# Mutating a minibinder against a phage glutaredoxin

The starting design was a 91-residue minibinder that rested two helices against a glutaredoxin from an unclassified Caudoviricetes virus.

Target sequence: MKGNIRIYGIENIATELAHALCDMAGVTPVKLLLNEHFKEETAIAIVDANYHETGYPIIFCGSKYLGGVDELRELLKNKC

Starting design: MPDVELSPRQIKAFRRFLRAIARYDPAFRERLSAIPLSSSDDILAAFREIIFDEEIEEYSEETQEMIEVFYESVQELIDRARRRRERRRAA

A model of the two together, with the target as the first chain:
Amino acid sequence: MKGNIRIYGIENIATELAHALCDMAGVTPVKLLLNEHFKEETAIAIVDANYHETGYPIIFCGSKYLGGVDELRELLKNKC
Amino acid sequence: MPDVELSPRQIKAFRRFLRAIARYDPAFRERLSAIPLSSSDDILAAFREIIFDEEIEEYSEETQEMIEVFYESVQELIDRARRRRERRRAA
């Protein structure tokens, strides 16, 4: 795994789970919150460009689009 | 199981997860409020009493899905610790 984990999120359980998974792996992600760091239009563009499910969190590793919590868990499992 | 010991990082992660659910699920929050979260044993006991209880279906659908995702990580930890302990006893 190369690059910073970036988590585009909102106030929901799934976003917090993504951060908890990072805590467990000892990784400090970039935390990005809707209407603080990005707008809904940006999130829609990311999802459309990557042909993946809509919804939060939206997670990257460097420039690579991962998707959601399941994809993050799989990535972090390989670091263990 | 008293032999599984969580690292400080794991304790922080588990506590964050439990608090996150409690923030958004009132039924879960009610049950968590009476349980201490200060040690590895406390955290694992909380998981046994709150998450692995057969009445998990009283929580929201989102809570159940997130528990399932997190549960696999917890189970992996428990299994790895158990295997490590068995190797030491065998040696």

Binder helix 1 lay along the target from Asn12 to Gly26, with binder Arg16 forming salt bridges to target Glu16 and Asp23. Helix 5 covered target Ile13, Leu17 and Met24 and reached target Arg73. All structures and binding changes here were computed from modelled interfaces, not measured. Each mutant was made from the best design so far, called the baseline, and compared with it.

## 1. A13M

Binder Ala13, in helix 1, sat against target Ala20, Asp23 and Met24. With methionine there, predicted binding was weaker. The mutant could not be placed reliably, perhaps because the helices approached too closely to admit a long side chain.

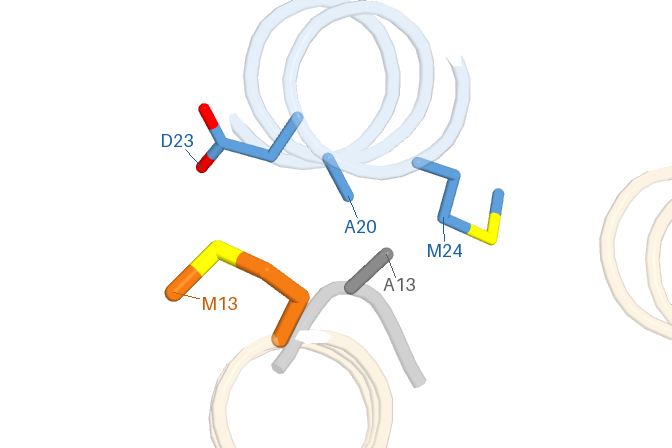
A13M beside target Ala20, Asp23 and Met24, with the old side chain gray, the new one orange and target residues blue. Each close-up shows one of several predicted models, with close polar atoms joined by dashes; some don't hold up in repeat predictions, and the text doesn't count them.

## 2. F17R

Further along helix 1, binder Phe17 contacted target Leu17. Arginine in its place was predicted to be severely damaging. No dependable binding mode emerged, probably because a charge had replaced a hydrophobic ring on a nonpolar surface.

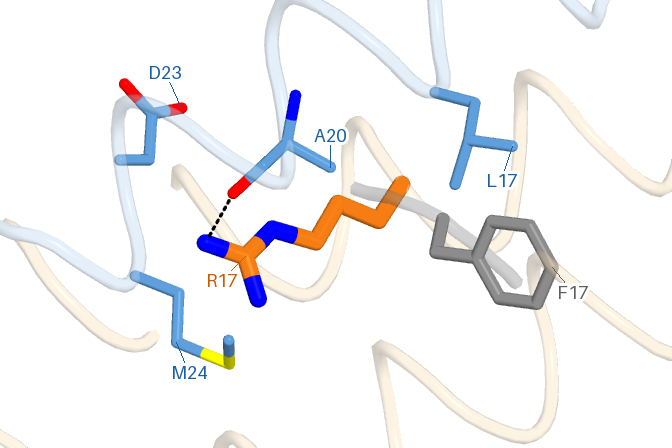
F17R with target Leu17, Ala20, Asp23 and Met24.

## 3. E62K

This mutation reversed the charge of binder Glu62, which leaned on target Ile13 from helix 5. The mutant was expected to be a weaker binder. Its placement was uncertain; a long, positive side chain may suit this spot poorly, but the contacts did not show why.

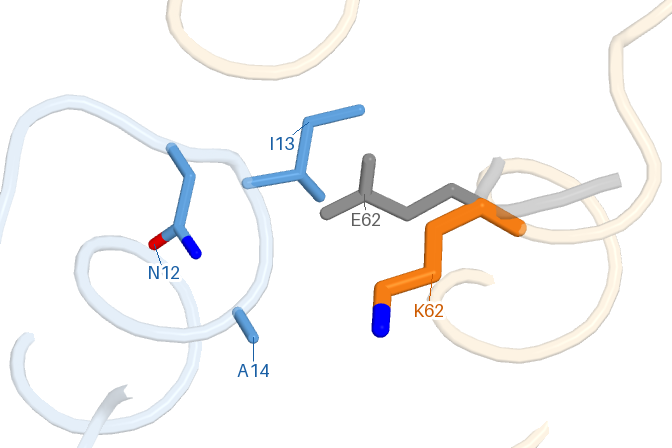
E62K near target Asn12, Ile13 and Ala14.

## 4. R9M/K12H

In helix 1, binder Arg9 lay across target Asp23 through Gly26, while Lys12 only grazed target Asp23. The pair of mutations was predicted to destabilize the complex. No clear arrangement was found. Removing two positive charges near an aspartate was a plausible cause, though neither mutation was tested alone.

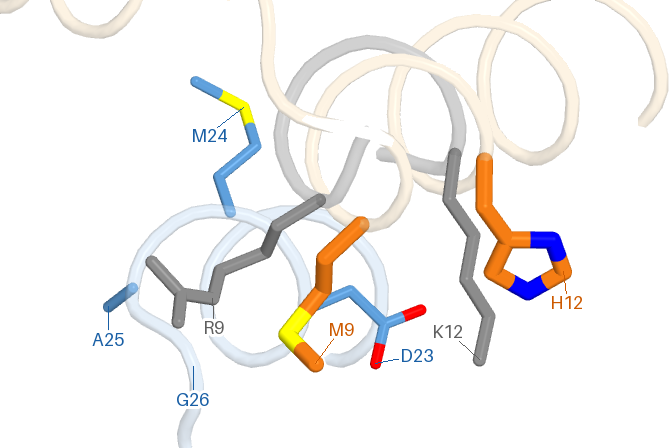
R9M/K12H alongside target Asp23, Met24, Ala25 and Gly26.

## 5. V69Q

Binder Val69, in helix 5, touched target Leu17 and Arg73. Glutamine was predicted to be tolerated, with little change in binding. It kept only the Leu17 contact, suggesting that this position did not require a hydrophobic residue. Valine was retained.

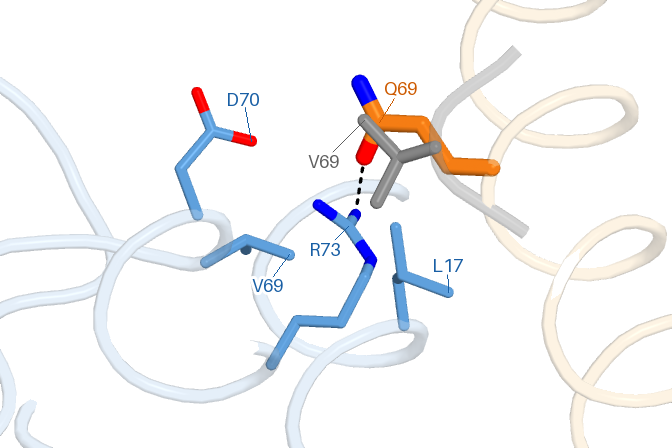
V69Q facing target Leu17, Val69, Asp70 and Arg73.

## 6. M66N/E72Q

Binder Met66 covered target Ile13, Ala14 and Leu17, and binder Glu72 formed a salt bridge with target Arg73. With both replaced, the modelled interaction got stronger, and this mutant became the baseline.

Asn66 still met target Ile13 and Leu17, while Gln72 hydrogen-bonded to target Arg73. Binder Arg80 also gained a hydrogen bond to the backbone of target Cys80. Helix 5 may have settled more favorably, but neither mutation could be credited separately.

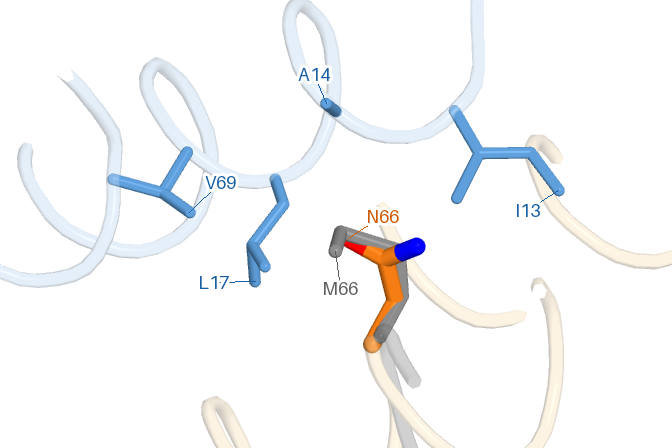
M66N with target Ile13, Ala14, Leu17 and Val69.

## 7. N66Q/R80E

Binder Asn66 rested on target Ile13 and Leu17, while Arg80 hydrogen-bonded to the backbone of target Lys77 and Cys80. After both mutations, predicted binding was much weaker. The model gave no trustworthy complex. Glutamate cannot donate hydrogen bonds to backbone carbonyls as arginine does, which could explain the loss, although Gln66 may have contributed.

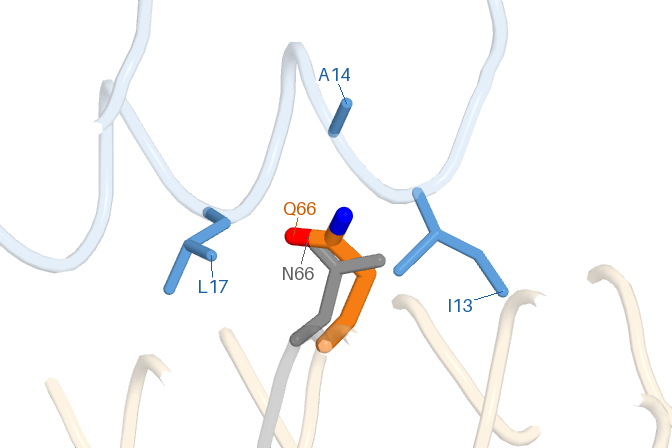
N66Q beside target Ile13, Ala14 and Leu17.

## 8. R23Q/Q72T

Binder Arg23 brushed target Glu16, and binder Gln72 hydrogen-bonded to target Arg73. Changing both was predicted to destabilize the complex greatly. The binder's position was left unresolved. Threonine is short, β-branched and less comfortable in a helix, so it may have disturbed helix 5, but its effect was not isolated.

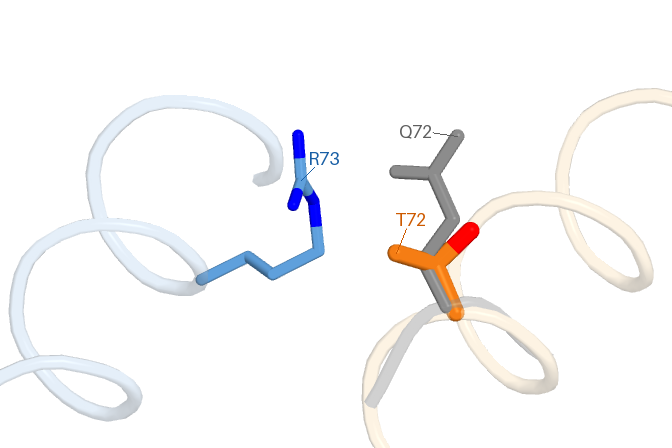
Q72T and target Arg73.

## 9. F17D

Aspartate replaced binder Phe17, the ring resting on target Leu17. This mutant was expected to be a far weaker binder. As with arginine, no convincing fit was found. The failure of both charges suggested a need for nonpolar bulk here.

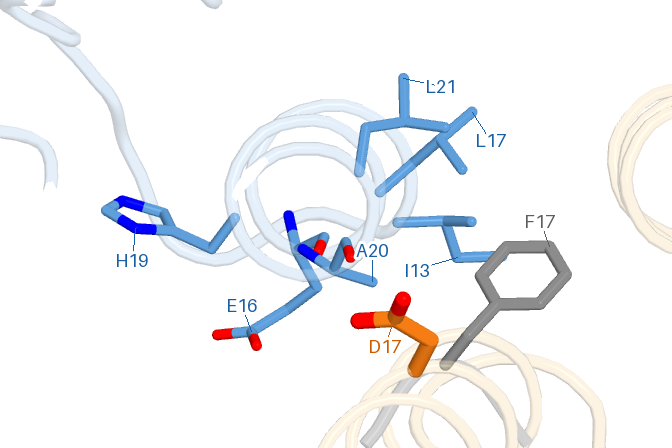
F17D laid onto the earlier design's pose, near target Ile13, Glu16, Leu17 and Ala20.

## 10. R23Q/E62D

Binder Arg23 lightly touched target Glu16, and binder Glu62 contacted target Ile13. Predicted binding was essentially unchanged by the two mutations, so the baseline stood.

Gln23 had no lasting contact and Asp62 only skimmed target Ile13, which binder Ile21 now reached. Both positions appeared peripheral. The result also pointed toward Q72T as the likelier problem in mutant 8.

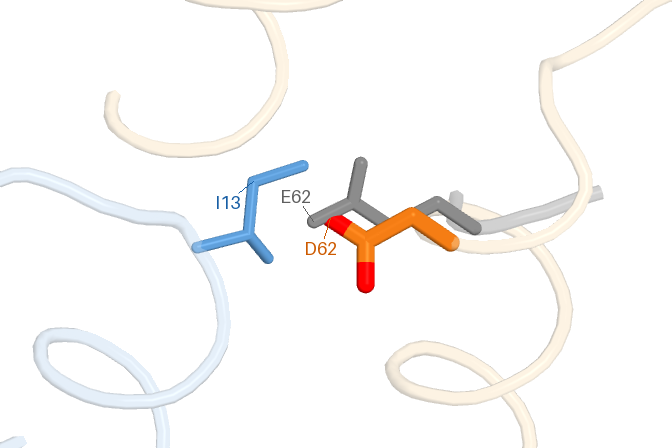
E62D next to target Ile13.

## 11. S73F

Binder Ser73, in helix 5, scarcely reached target Leu21, Met24 and Arg73. Phenylalanine was predicted to be advantageous and was carried forward.

The ring contacted those residues along with target Leu76 and Lys77, probably filling a hydrophobic hollow between target helices that serine had left empty. Binder Arg9 gained a salt bridge to target Asp23 and hydrogen bonds to target Thr28 and the Val27 backbone, while binder Arg16 lost its bridge to target Glu16.

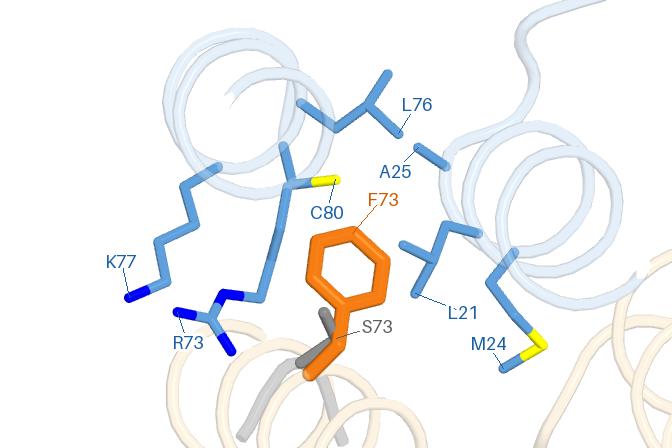
S73F among target Leu21, Met24, Arg73, Leu76 and Lys77.

## 12. F14M

By this stage, binder Phe14 in helix 1 made only glancing contact with target Met24. Methionine was predicted to stabilize the complex and joined the baseline.

The new side chain packed against target Met24, perhaps because a flexible, unbranched chain could adapt where a rigid ring could not. Binder Tyr24 lost a hydrogen bond to the backbone of target Glu11.

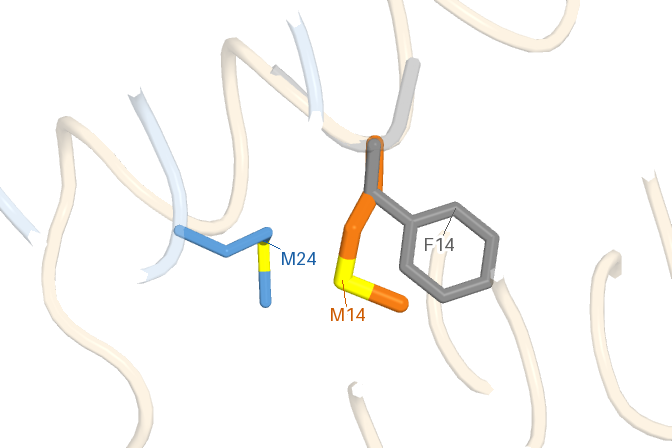
F14M beside target Met24.

## 13. V69D/F70Y

Binder Val69 touched target Leu17, and binder Phe70 spanned target Leu17, Ala20 and Met24. Together the mutations were predicted to be tolerated, without a clear gain, and were not kept.

Tyr70 preserved the ring's contacts. Asp69 formed a salt bridge with target Arg73 but also approached target Asp70, so attraction and repulsion may have cancelled.

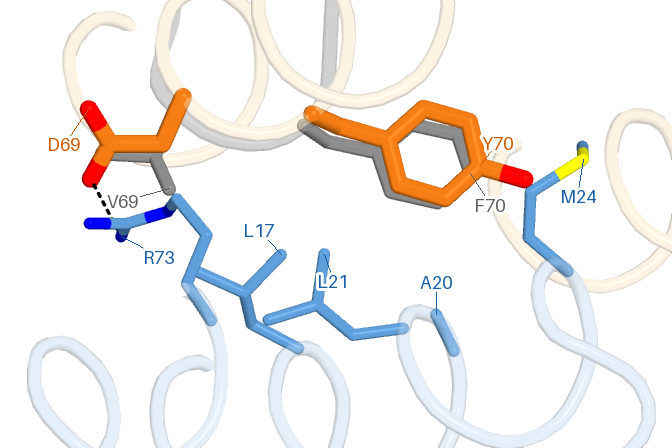
V69D/F70Y with target Leu17, Ala20, Leu21, Met24 and Arg73.

## 14. F73V

Binder Phe73 lay among target Leu21, Met24, Arg73, Leu76 and Lys77. With valine, the modelled interaction got much weaker.

Of those partners, only Leu21 and Arg73 remained, and binder Arg9 lost its salt bridge to target Asp23. Hydrophobic character alone seemed insufficient: like serine, valine was probably too small to fill the hollow.

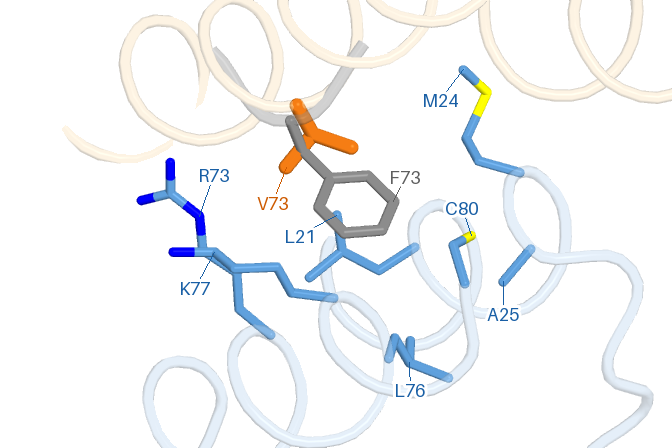
F73V among target Leu21, Met24, Arg73, Leu76 and Lys77.

## 15. M14L/A20V

In helix 1, binder Met14 contacted target Met24, and binder Ala20 contacted target Glu16. The double mutant was expected to be a weaker binder.

Val20 still met target Glu16, but Leu14 hardly reached target Met24, and binder Arg9 lost its bridge to target Asp23. Either branched side chain might have disturbed the seating of the helix.

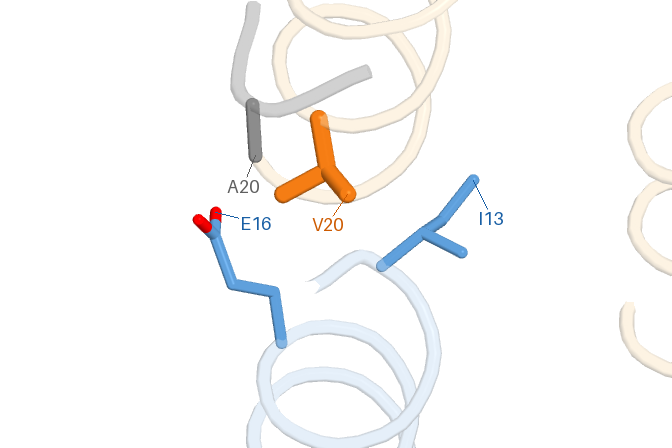
A20V near target Ile13 and Glu16.

## 16. Q10E/M14L

Binder Gln10 and Met14 both touched target Met24, with Gln10 also hydrogen-bonding to its backbone. Replacing the two was predicted to be highly damaging.

No reliable complex was obtained. Glutamate lacks the amide donor of glutamine and would bring negative charge near target Asp23. This may have compounded a poor fit of Leu14, though the effects could not be separated.

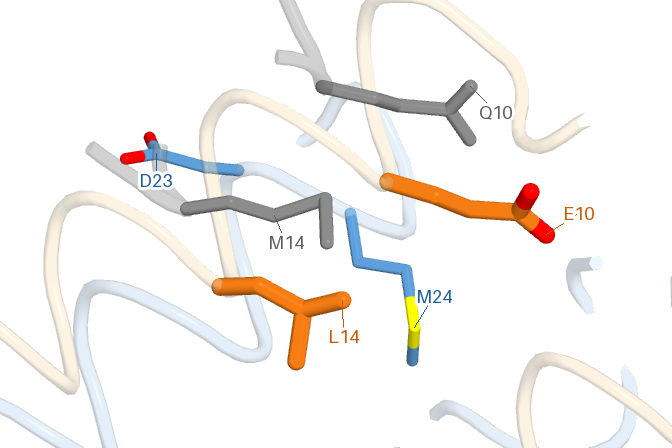
Q10E/M14L beside target Asp23 and Met24.

## 17. Y24F/E62S

Binder Tyr24 lay over target Glu11, Asn12 and Ile13, and binder Glu62 also touched target Ile13. Predicted binding was stronger with both mutations, which entered the baseline.

Phe24 kept the same partners, Ser62 made only marginal contact, and binder Arg23 gained a salt bridge to target Glu11. The tyrosine hydroxyl appeared dispensable. Removing Glu62 may also have eased repulsion from this acidic region, but the source of the gain remained uncertain.

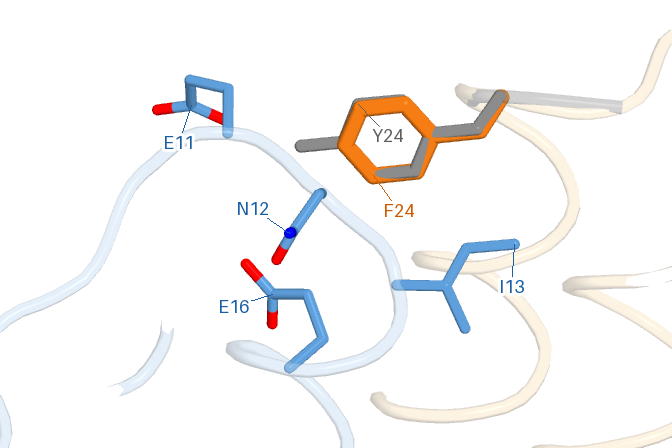
Y24F with target Glu11, Asn12, Ile13 and Glu16.

## 18. Q72E

Binder Gln72 no longer made consistent contact with the target. Restoring the original glutamate left predicted binding about the same, and glutamine stayed. Glu72 did not re-form its salt bridge to target Arg73, suggesting that charge here now mattered little.

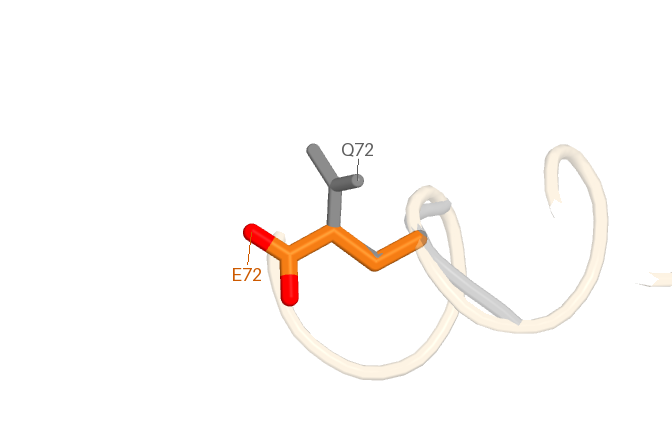
Q72E, with no target residue close enough to be drawn.

## 19. F24L

Binder Phe24 covered target Glu11, Asn12 and Ile13. Leucine was predicted to destabilize the complex substantially.

It reached only target Ile13, the binder shifted, and binder Arg9 lost its bridge to target Asp23. A broad aromatic ring, whether tyrosine or phenylalanine, probably helped hold helix 1 in register.

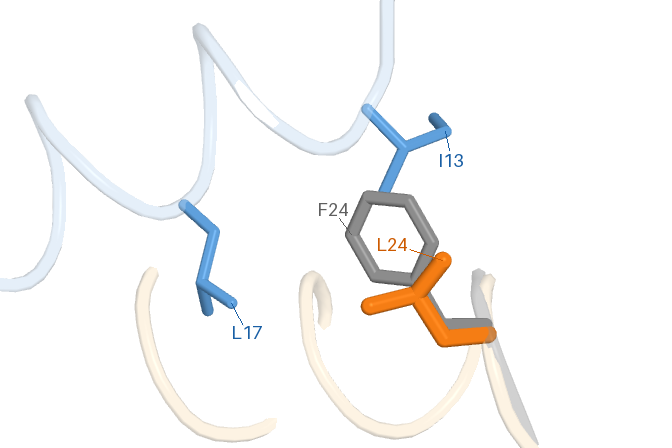
F24L near target Ile13 and Leu17, with the old binder laid onto the new pose.

## The final design

The best design overall was mutant 17, carrying F14M/Y24F/E62S/M66N/E72Q/S73F. Its interface was modelled with confidence, and it was expected to be a far stronger binder than the starting design.

Final design: MPDVELSPRQIKAMRRFLRAIARFDPAFRERLSAIPLSSSDDILAAFREIIFDEEIEEYSESTQENIEVFYQFVQELIDRARRRRERRRAA

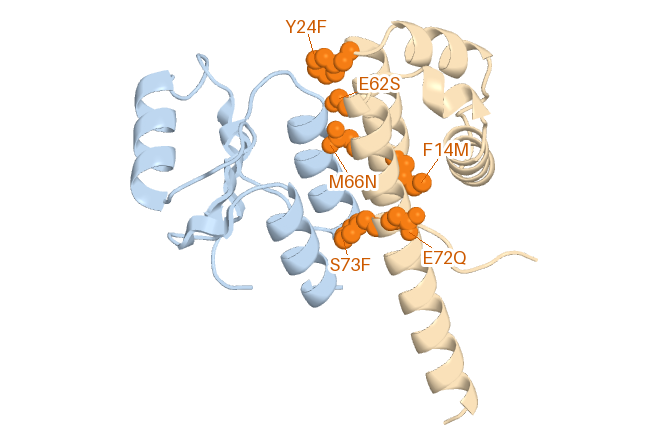
The whole final complex, with the target pale blue, the binder pale orange and side chains that differ from the start as orange spheres.

## What the predictions favored

The predictions favored nonpolar side chains over the strip formed by target Ile13, Leu17, Ala20, Leu21 and Met24. Binder Phe17 and Phe70 covered its middle, Phe73 extended toward target Leu76 and Lys77, and an aromatic ring at binder position 24 covered the Ile13 end. Near target Met24, small Ala13 and flexible Met14 were preferred on the binder.

Polar contacts bordered this core. Binder Arg9 and Arg16 paired with target Asp23, and binder Arg23 with target Glu11 and Glu16, while binder Gln10 and Arg80 hydrogen-bonded to the target backbone. Binder position 69 accepted polar residues, 72 took glutamine or glutamate, and short polar residues at 62 and 66 appeared in the improved pairs.

On the binder, the predictions argued against charge at 17, methionine at 13, lysine at 62, and shrinking the rings at 24 or 73. Leucine at 14, threonine at 72 and glutamate at 10 or 80 also looked unfavorable, although each was tested only alongside another mutation.